# Shaping an antibody interface against a helix-turn-helix regulator

The target is a helix-turn-helix transcriptional regulator from Pseudomonadota, or possibly one domain of it. The site centres on a short loop and its flanking helices.

Target sequence: MATTLSVRLRRLRKSSSLTMEGLAQAAGISKSYVWELENREVPHLSAKVLVDLAKALGVTIQDLLGEPPPVKASPEDLRFFRKYVGMDRADKDRLRKMVDLFDQPAAKHVARAR

Starting antibody Fv: VH: DVQLQESGPGLVKPSQSLSLTCSVTGYSITGESYWNWIRQFPGNKLEWMGYIDDDGDTNYNPSLKNRVSITRDTSKNQFFLKLNSVTAEDTARYYCTRGADGISYWGQGTLVTVSA VL: DIVMTQSQKFMSTSVGDRVSITCKASQNVNNFLAWYQQKPGQSPKLLIYSASNRFTGVPDRFTGSGSGTDFTLTINNMKSEDLADYFCQQHSNGTVTFGAGTKLELK

Modelled complex:
Amino acid sequence: MATTLSVRLRRLRKSSSLTMEGLAQAAGISKSYVWELENREVPHLSAKVLVDLAKALGVTIQDLLGEPPPVKASPEDLRFFRKYVGMDRADKDRLRKMVDLFDQPAAKHVARAR
Amino acid sequence: DVQLQESGPGLVKPSQSLSLTCSVTGYSITGESYWNWIRQFPGNKLEWMGYIDDDGDTNYNPSLKNRVSITRDTSKNQFFLKLNSVTAEDTARYYCTRGADGISYWGQGTLVTVSA
Amino acid sequence: DIVMTQSQKFMSTSVGDRVSITCKASQNVNNFLAWYQQKPGQSPKLLIYSASNRFTGVPDRFTGSGSGTDFTLTINNMKSEDLADYFCQQHSNGTVTFGAGTKLELK
Repeated sequence: MATTLSVRLRRLRKSSSLTMEGLAQAAGISKSYVWELENREVPHLSAKVLVDLAKALGVTIQDLLGEPPPVKASPEDLRFFRKYVGMDRADKDRLRKMVDLFDQPAAKHVARAR
Repeated sequence: DVQLQESGPGLVKPSQSLSLTCSVTGYSITGESYWNWIRQFPGNKLEWMGYIDDDGDTNYNPSLKNRVSITRDTSKNQFFLKLNSVTAEDTARYYCTRGADGISYWGQGTLVTVSA
Repeated sequence: DIVMTQSQKFMSTSVGDRVSITCKASQNVNNFLAWYQQKPGQSPKLLIYSASNRFTGVPDRFTGSGSGTDFTLTINNMKSEDLADYFCQQHSNGTVTFGAGTKLELK
């Protein structure tokens, strides 16, 4: 029976024109295990397998698990979000702090006094 | 043993639609594969146009701006290209191909000229 | 939107030489890269898939290497029948793009 993971895994594999054997080799798992992931519920799926599949497909674990961006977003917002996800920790922290300043009423008063 | 053969008109007028057929023998188009249309321009540049996969799902080159559609007839083991609103810049050799971790089978290609 | 760059359009070489043809992707394509040979009047033929795997029947003098953005096709012991155009191709991110090709010529 197909699950959300199984449907997304198959879709992502096909978007890169991979066979099940090709994905298996890239992720370091068996072809039969790829088939099970795409066609059955797999209990106790390990974090290592998820990381290896995401790397092999060139996607994030969030893309693989089917979690959308946190809000409904325009194409411009999606491009920004993808750029943010690719940043290192320090740059992400800096950008988050900048966004928080724009949301504060006191920060808006200070910006206007300039 | 897998063979692909393109067929269709060699001459198309501007603003009309280009329609091509790929006939496949030696392998079912419902087997695990990606069935592509790829064209080669004068000067040898290759451009992927899109594919239809074994589930019947399509994936298109975004640069073709919805001018392209790819369909299939599993009972005839054929898949098809339609390219709308052609111009002289669409003059090329058109290949149908089978891909699976690489595009291993190519048709011989058919030359399509777009001219008034 | 992934651009594949083959910086050398033409390469002259001699029989027996080692030849290296490069291909650079504008962004990470992992190992989703293939190499094709095309001789005049023929359809392209697959040489290498998944960056480094030789397709069936391809002589072992053809070797693919690299990952991510930088890829190389190496021909050891160049032969006259290797006169051809060589194309790289990526298939990451739901798109397929080809390099502009490298024409290999014998001196």

Numbering is sequential along each chain. Antibody residues are called heavy or light, and residues without a chain name belong to the target. The site includes basic Arg10, Arg13 and Lys14, the loop from Ser17 to Thr19, and nearby Ala56 to Gly58.

Every structure and outcome here is a computed prediction, not a laboratory measurement. Each design is made from, and compared with, the best so far, called the reference.

## Design 1

Light His91→Lys gives what is predicted to be a far worse binder. In the reference, this CDR-L3 histidine hydrogen-bonds to the backbone of target Ser16. With lysine, the antibody has no reliable placement. A flexible, charged side chain may substitute poorly for a compact ring near an already basic site. The starting antibody remains the reference.

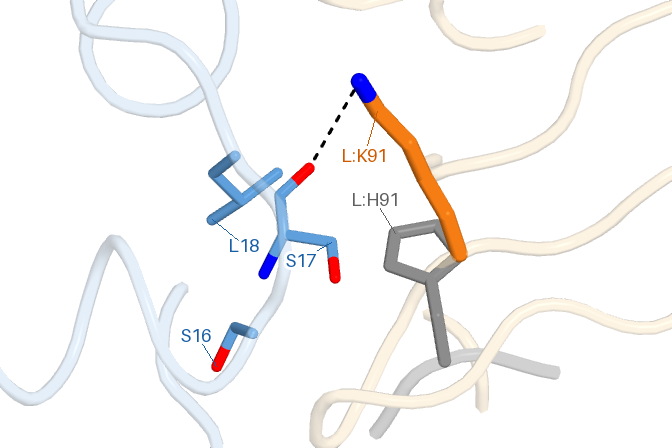
Light His91→Lys beside target Ser16, Ser17 and Leu18, with the old side chain gray, the new one orange and the target blue. In every panel, a dashed line is a polar contact in that particular model; the text goes by what most predictions agree on, which may be fewer bonds.

## Design 2

The heavy Tyr34→Ser/light Phe32→Val change is predicted to hurt binding severely. Heavy Tyr34, in CDR-H1, lies against target Lys14, Ser17 and Leu18 and hydrogen-bonds to the Leu18 backbone. Light Phe32, in CDR-L1, covers Ser16, Leu18 and Leu57. Removing both rings plausibly sacrifices too much packing surface, but the variant's pose is too uncertain to confirm this. Neither replacement is kept.

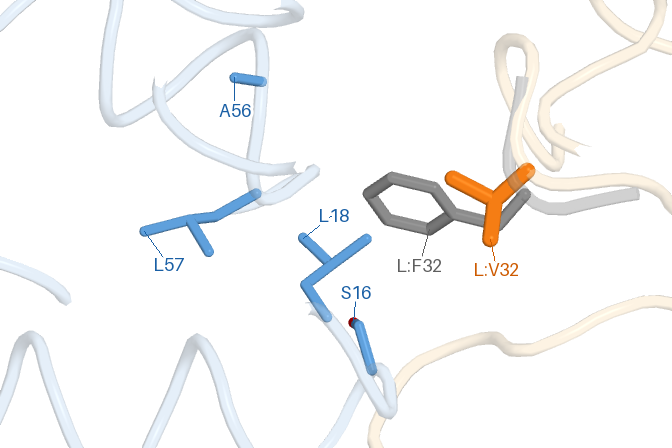
Light Phe32→Val, laid onto the reference pose, with target Ser16, Leu18, Ala56 and Leu57.

## Design 3

Introduce heavy Tyr34→Arg/Asp53→Thr and the result is a steep decline in predicted binding. The pair removes the ring against the loop and the salt bridge from heavy Asp53, in CDR-H2, to target Lys14. No trustworthy complex emerges. Adding positive charge while removing negative charge probably suits this basic helix badly, and the reference stands.

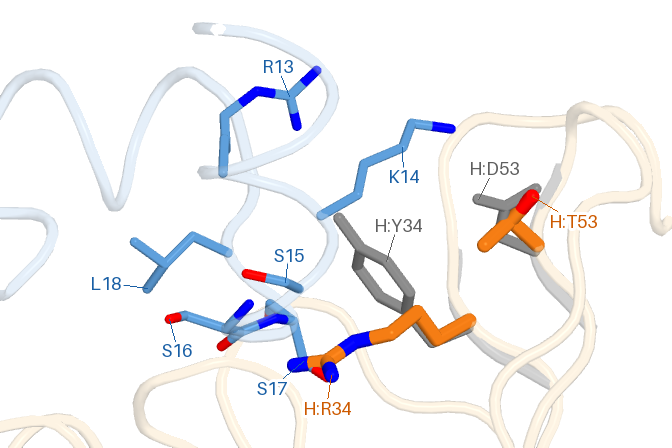
Heavy Tyr34→Arg/Asp53→Thr, laid onto the reference pose, with target Arg13 through Leu18.

## Design 4

Heavy Glu32→Pro/Tyr34→Phe yields a worse predicted binder. Heavy Glu32, in CDR-H1, forms a salt bridge with target Arg13, touches Thr19 and hydrogen-bonds to the Met20 backbone. Proline lacks its carboxylate, and phenylalanine lacks the tyrosine hydroxyl. Either loss could matter, but the new contacts cannot be assigned with confidence. The pair is discarded.

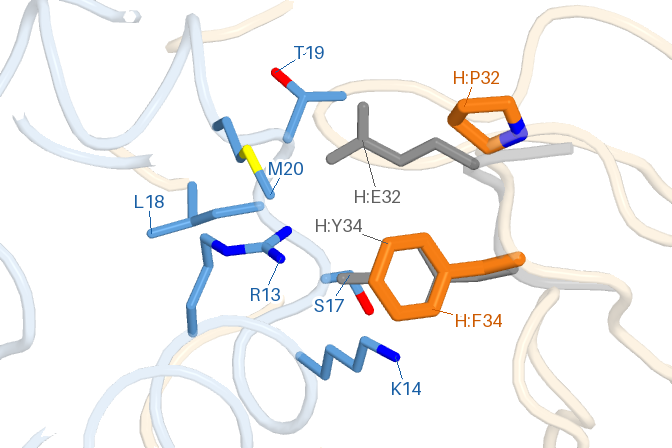
Heavy Glu32→Pro/Tyr34→Phe with target Arg13, Lys14 and Ser17 through Met20.

## Design 5

The heavy Tyr51→Ile change is predicted to help binding. The CDR-H2 tyrosine hydrogen-bonds to the backbone of target Lys14, whereas isoleucine only grazes Ser17. Elsewhere, heavy Asp57 gains a salt bridge with Arg11, and light Asn30 a hydrogen bond to the Ala56 backbone. Heavy Glu32 loses its hold on Thr19 and Met20, and heavy Asp53 trades its Lys14 salt bridge for packing. This mixed exchange does not clearly explain the gain. The design becomes the reference.

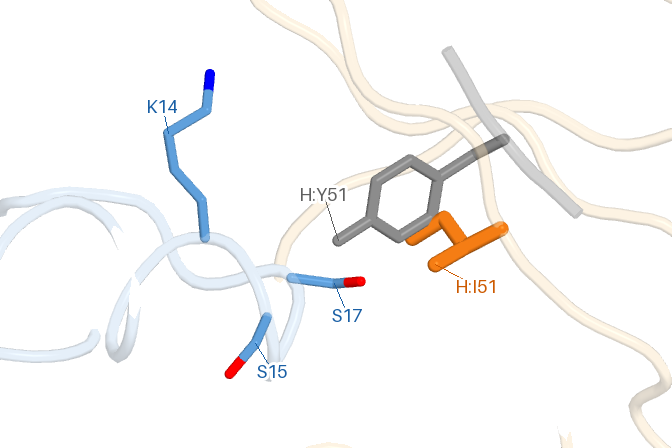
Heavy Tyr51→Ile with target Lys14, Ser15 and Ser17.

## Design 6

Introduce heavy Tyr34→Trp/light Asn93→Gly and predicted binding scarcely shifts. Tryptophan retains the tyrosine's packing, extends it to target Thr19, and hydrogen-bonds to the backbone of Lys14 instead of Leu18. Light Asn53 gains a hydrogen bond to Gln25, while the backbone at light positions 93 and 94, in CDR-L3, loses its bonds to Ser16. Gains and losses may cancel, and the pair is not kept.

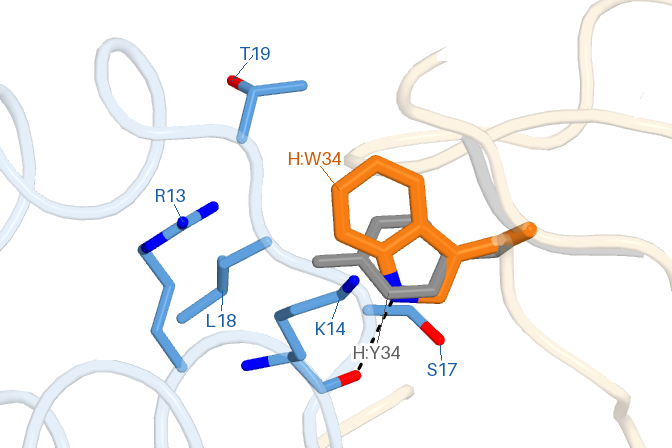
Heavy Tyr34→Trp, with the old antibody laid onto the new pose, beside target Arg13, Lys14 and Ser17 through Thr19.

## Design 7

Heavy Tyr34→His/light Phe32→Asn makes a far worse binder, by prediction. In the reference, the tyrosine rests on the target loop and the phenylalanine on Leu18, Ala26 and Ala56. The variant cannot be placed dependably. Smaller, more polar side chains presumably cover these partly nonpolar surfaces poorly, though the two effects cannot be separated. Design 5 remains the reference.

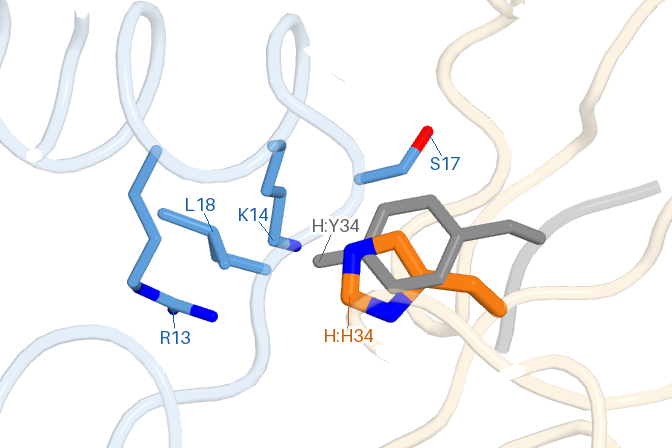
Heavy Tyr34→His with target Arg13, Lys14, Ser17 and Leu18.

## Design 8

The heavy Asp55→Gln change is about neutral for predicted binding. This CDR-H2 aspartate forms salt bridges with target Arg10 and Lys14, while uncharged glutamine merely brushes Lys14. Heavy Asp53 also loses its Lys14 packing, and heavy Asp57 its Arg11 bridge. These contacts appear dispensable, perhaps because surface ion pairs compete with water. The reference is unchanged.

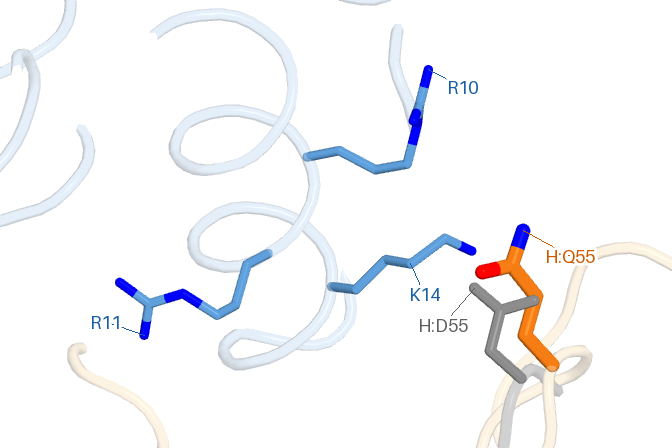
Heavy Asp55→Gln with target Arg10, Arg11 and Lys14.

## Design 9

Introduce heavy Tyr34→Trp/Gly99→Leu and the result is an improvement in predicted binding. The pose shifts, with tryptophan hydrogen-bonding to the target Lys14 backbone and lying along Ser15, Ser16 and Ser17. In CDR-H3, where glycine has no steady contact, leucine packs against Ser17 and bonds to it through its own backbone. Heavy Glu32 recovers Thr19 and Met20, while the contacts gained in design 5 disappear.

The larger side chains may enclose the loop better together, but neither can be credited alone. Both enter the reference.

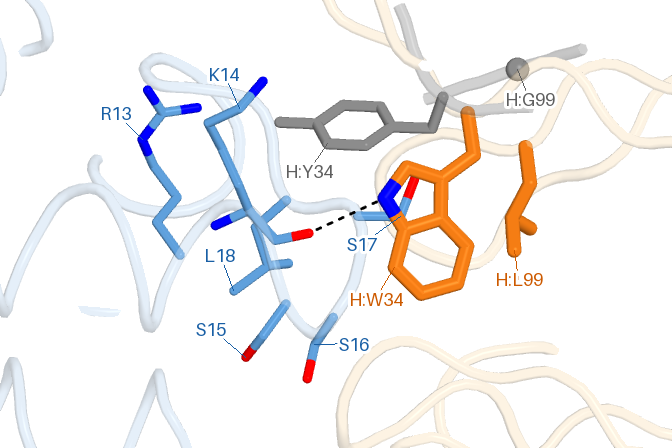
Heavy Tyr34→Trp/Gly99→Leu with target Arg13 through Leu18.

## Design 10

Heavy Glu32→Leu/Trp34→His is expected to give a far worse binder. Leucine still touches target Thr19 but loses the Arg13 salt bridge and the Met20 contacts. Histidine keeps the Lys14 backbone bond and adds a hydrogen bond to Ser17, yet no longer covers Ser15 or Ser16. Bonds from heavy Asp54 to Lys14, heavy Leu99 to Ser17 and light Asn93 to Ser15 also vanish. Lost charge pairing and reduced ring surface probably both contribute, and the pair is dropped.

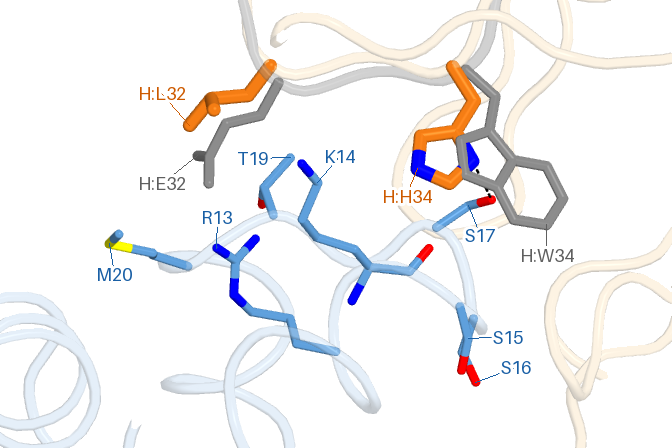
Heavy Glu32→Leu/Trp34→His with target Arg13 through Ser17, Thr19 and Met20.

## Design 11

The heavy Asp53→Thr/Leu99→Val change hurts predicted binding. Threonine gives up the salt bridge to target Lys14, and the shorter valine hardly reaches Ser17. Heavy Trp34 moves from Ser15 and Ser16 toward Lys14, Leu18 and Thr19, and heavy Glu32 stops packing against Met20. Either lost charge or lost reach could be responsible. Design 9 remains the reference.

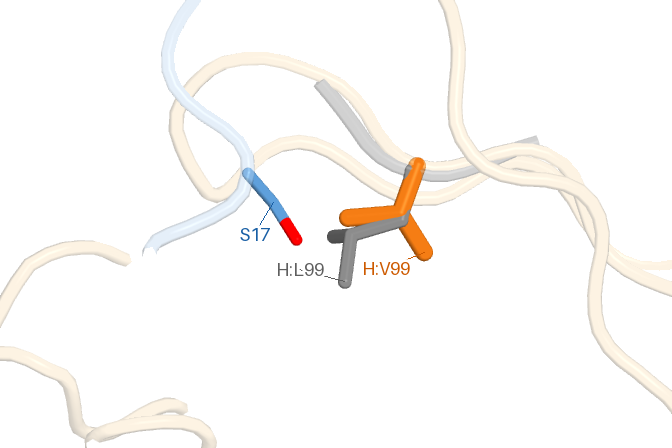
Heavy Leu99→Val with target Ser17.

## Design 12

Introduce heavy Asp53→Trp and predicted binding declines. Tryptophan replaces the salt bridge to target Lys14 with packing and a hydrogen bond to its backbone. Heavy Asp57 picks up a bridge to that lysine, but heavy Asp54 loses its own, and heavy Leu99 loses its Ser17 bond. A small acid seems to fit here better than a bulky ring, so aspartate stays.

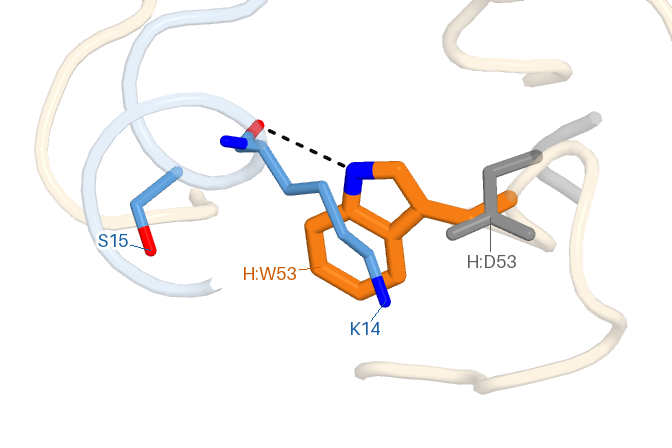
Heavy Asp53→Trp with target Lys14 and Ser15.

## Design 13

Heavy Trp34→His alone produces a worse predicted binder and is not kept. Histidine hydrogen-bonds to target Ser17 and the Lys14 backbone but leaves Ser15 and Ser16 uncovered. Backbone bonds from heavy Leu99 to Ser17 and light Asn93 to Ser15 are lost too. Ring area apparently outweighs an added polar contact. The larger decline in design 10 suggests that losing heavy Glu32 carries its own cost.

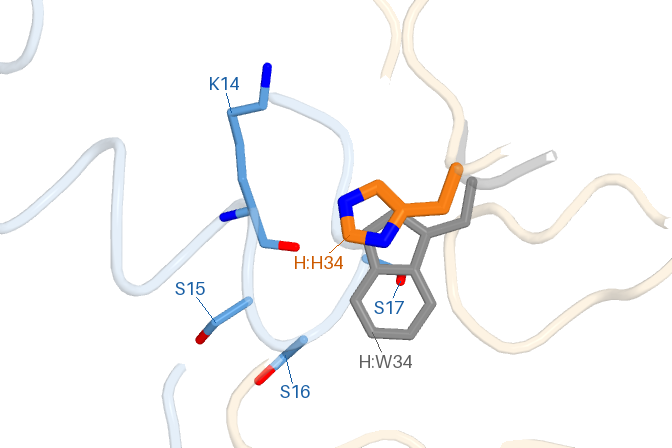
Heavy Trp34→His with target Lys14 through Ser17.

## Design 14

The heavy Asp54→Tyr/light Val96→Ile change helps modelled binding. In CDR-H2, a salt bridge to target Lys14 gives way to tyrosine packing, plausibly against the lysine's hydrocarbon stem. Light position 96, in CDR-L3, has no consistent target contact before or after, though an indirect effect is possible. Heavy Trp34 exchanges Ser15 and Ser16 for Lys14, Leu18 and Thr19, and heavy Leu99 loses its Ser17 bond. Both replacements join the reference.

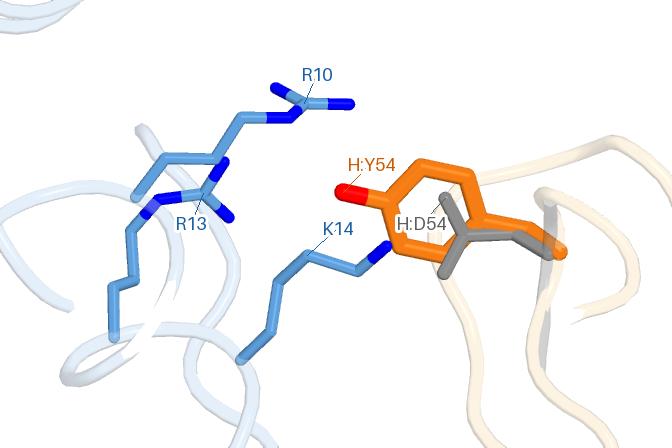
Heavy Asp54→Tyr with target Arg10, Arg13 and Lys14.

## Design 15

Introduce heavy Thr58→Ile/light Asn93→Gly and there is no appreciable shift in predicted binding. Neither residue at heavy position 58, in CDR-H2, engages the target steadily, and both at light position 93 only skim Ser15 and Ser16. These side chains appear peripheral, and the reference stands.

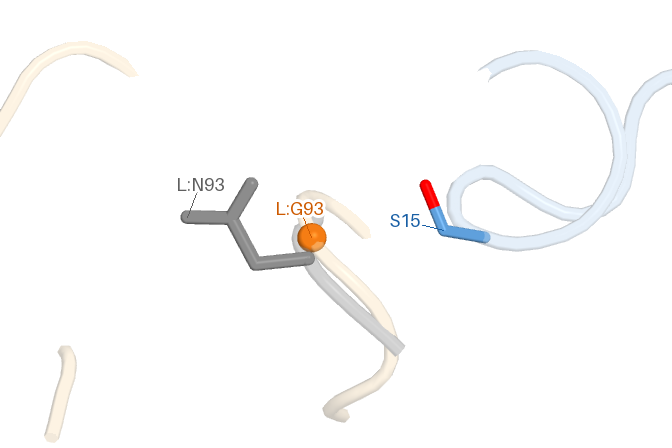
Light Asn93→Gly with target Ser15.

## Design 16

Heavy Asp55→Glu is predicted to be a neutral change. Glutamate preserves the salt bridges to target Arg10 and Lys14, whose flexible side chains presumably accommodate its extra length. Aspartate is retained.

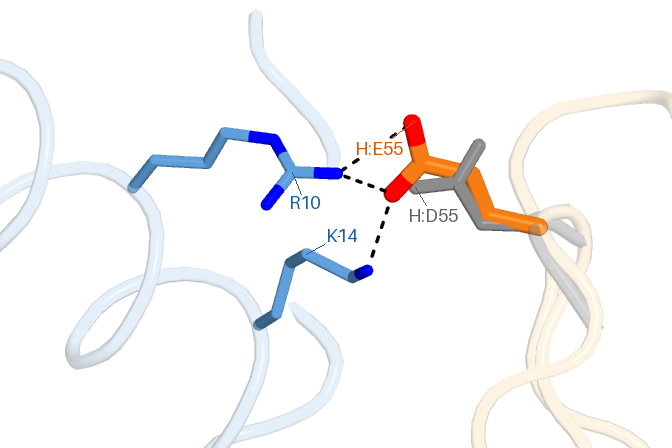
Heavy Asp55→Glu with target Arg10 and Lys14.

## Design 17

The heavy Trp34→Asp change is expected to hurt binding. Aspartate touches and hydrogen-bonds to target Ser17 but forfeits the Lys14 backbone bond and the packing against Lys14, Leu18 and Thr19. Even beside a basic helix, negative charge seems a poor substitute for a broad ring. Tryptophan stays.

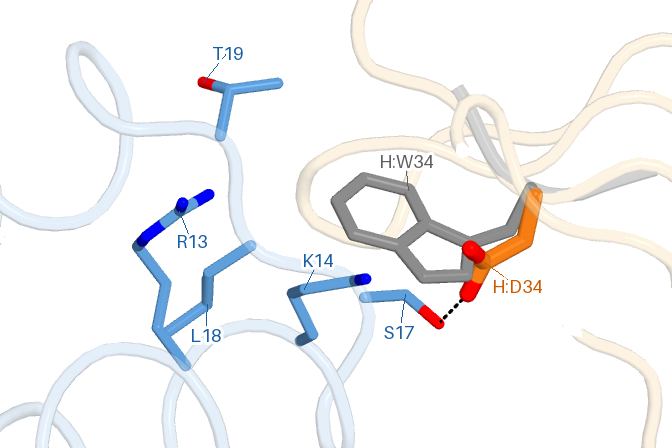
Heavy Trp34→Asp with target Arg13, Lys14 and Ser17 through Thr19.

## Design 18

Introduce heavy Ile51→Tyr/light Asn93→Gly and computed binding stays about level. Isoleucine grazes target Ser17, and the restored tyrosine grazes Lys14 and Ser15 without regaining its original hydrogen bond. Light position 93 remains marginal to Ser15 and Ser16. The earlier advantage of isoleucine may therefore depend on its surroundings. Neither replacement is adopted.

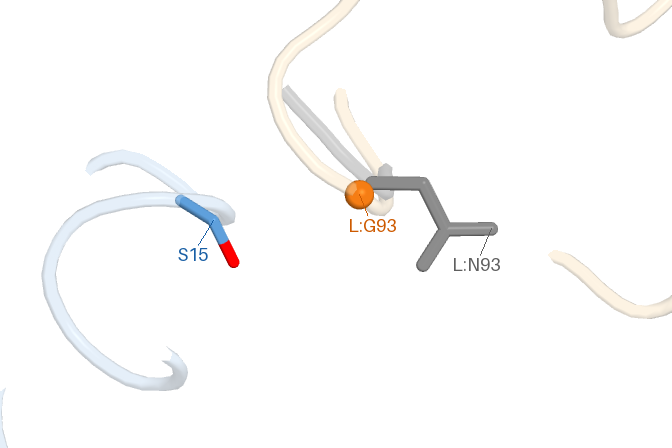
Light Asn93→Gly with target Ser15.

## The resulting antibody

Design 14 is the best overall, with a confidently modelled interface and far better predicted binding than the start. It carries heavy Tyr34→Trp/Tyr51→Ile/Asp54→Tyr/Gly99→Leu and light Val96→Ile.

Final sequence: VH: DVQLQESGPGLVKPSQSLSLTCSVTGYSITGESWWNWIRQFPGNKLEWMGIIDYDGDTNYNPSLKNRVSITRDTSKNQFFLKLNSVTAEDTARYYCTRLADGISYWGQGTLVTVSA VL: DIVMTQSQKFMSTSVGDRVSITCKASQNVNNFLAWYQQKPGQSPKLLIYSASNRFTGVPDRFTGSGSGTDFTLTINNMKSEDLADYFCQQHSNGTITFGAGTKLELK

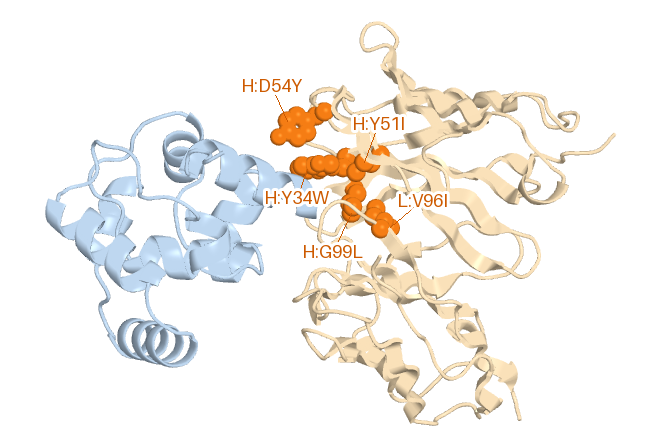
The whole final complex, with the target pale blue, the antibody pale orange and side chains that differ from the start as orange spheres.

## What this target wants from a binder

The predictions favor a large aromatic residue at heavy position 34, spanning target Lys14 and the loop, with tryptophan accompanied by heavy Leu99 against Ser17. Heavy Asp101 and light Gly94 also hydrogen-bond to this stretch, although neither is tested by replacement.

Along the basic helix, they favor acids at heavy position 32, facing Arg13, and heavy position 53, facing Lys14. Charge is not needed everywhere: heavy position 55 tolerates glutamine, and heavy Tyr54 does well alongside light Ile96. On the light chain, they favor keeping light His91 at the Ser16 backbone and probably light Phe32 over Leu18 and Leu57, though the latter is only replaced in pairs.

The predictions argue against small or charged residues at heavy position 34, removal of the acids at heavy positions 32 and 53, and lysine at light position 91.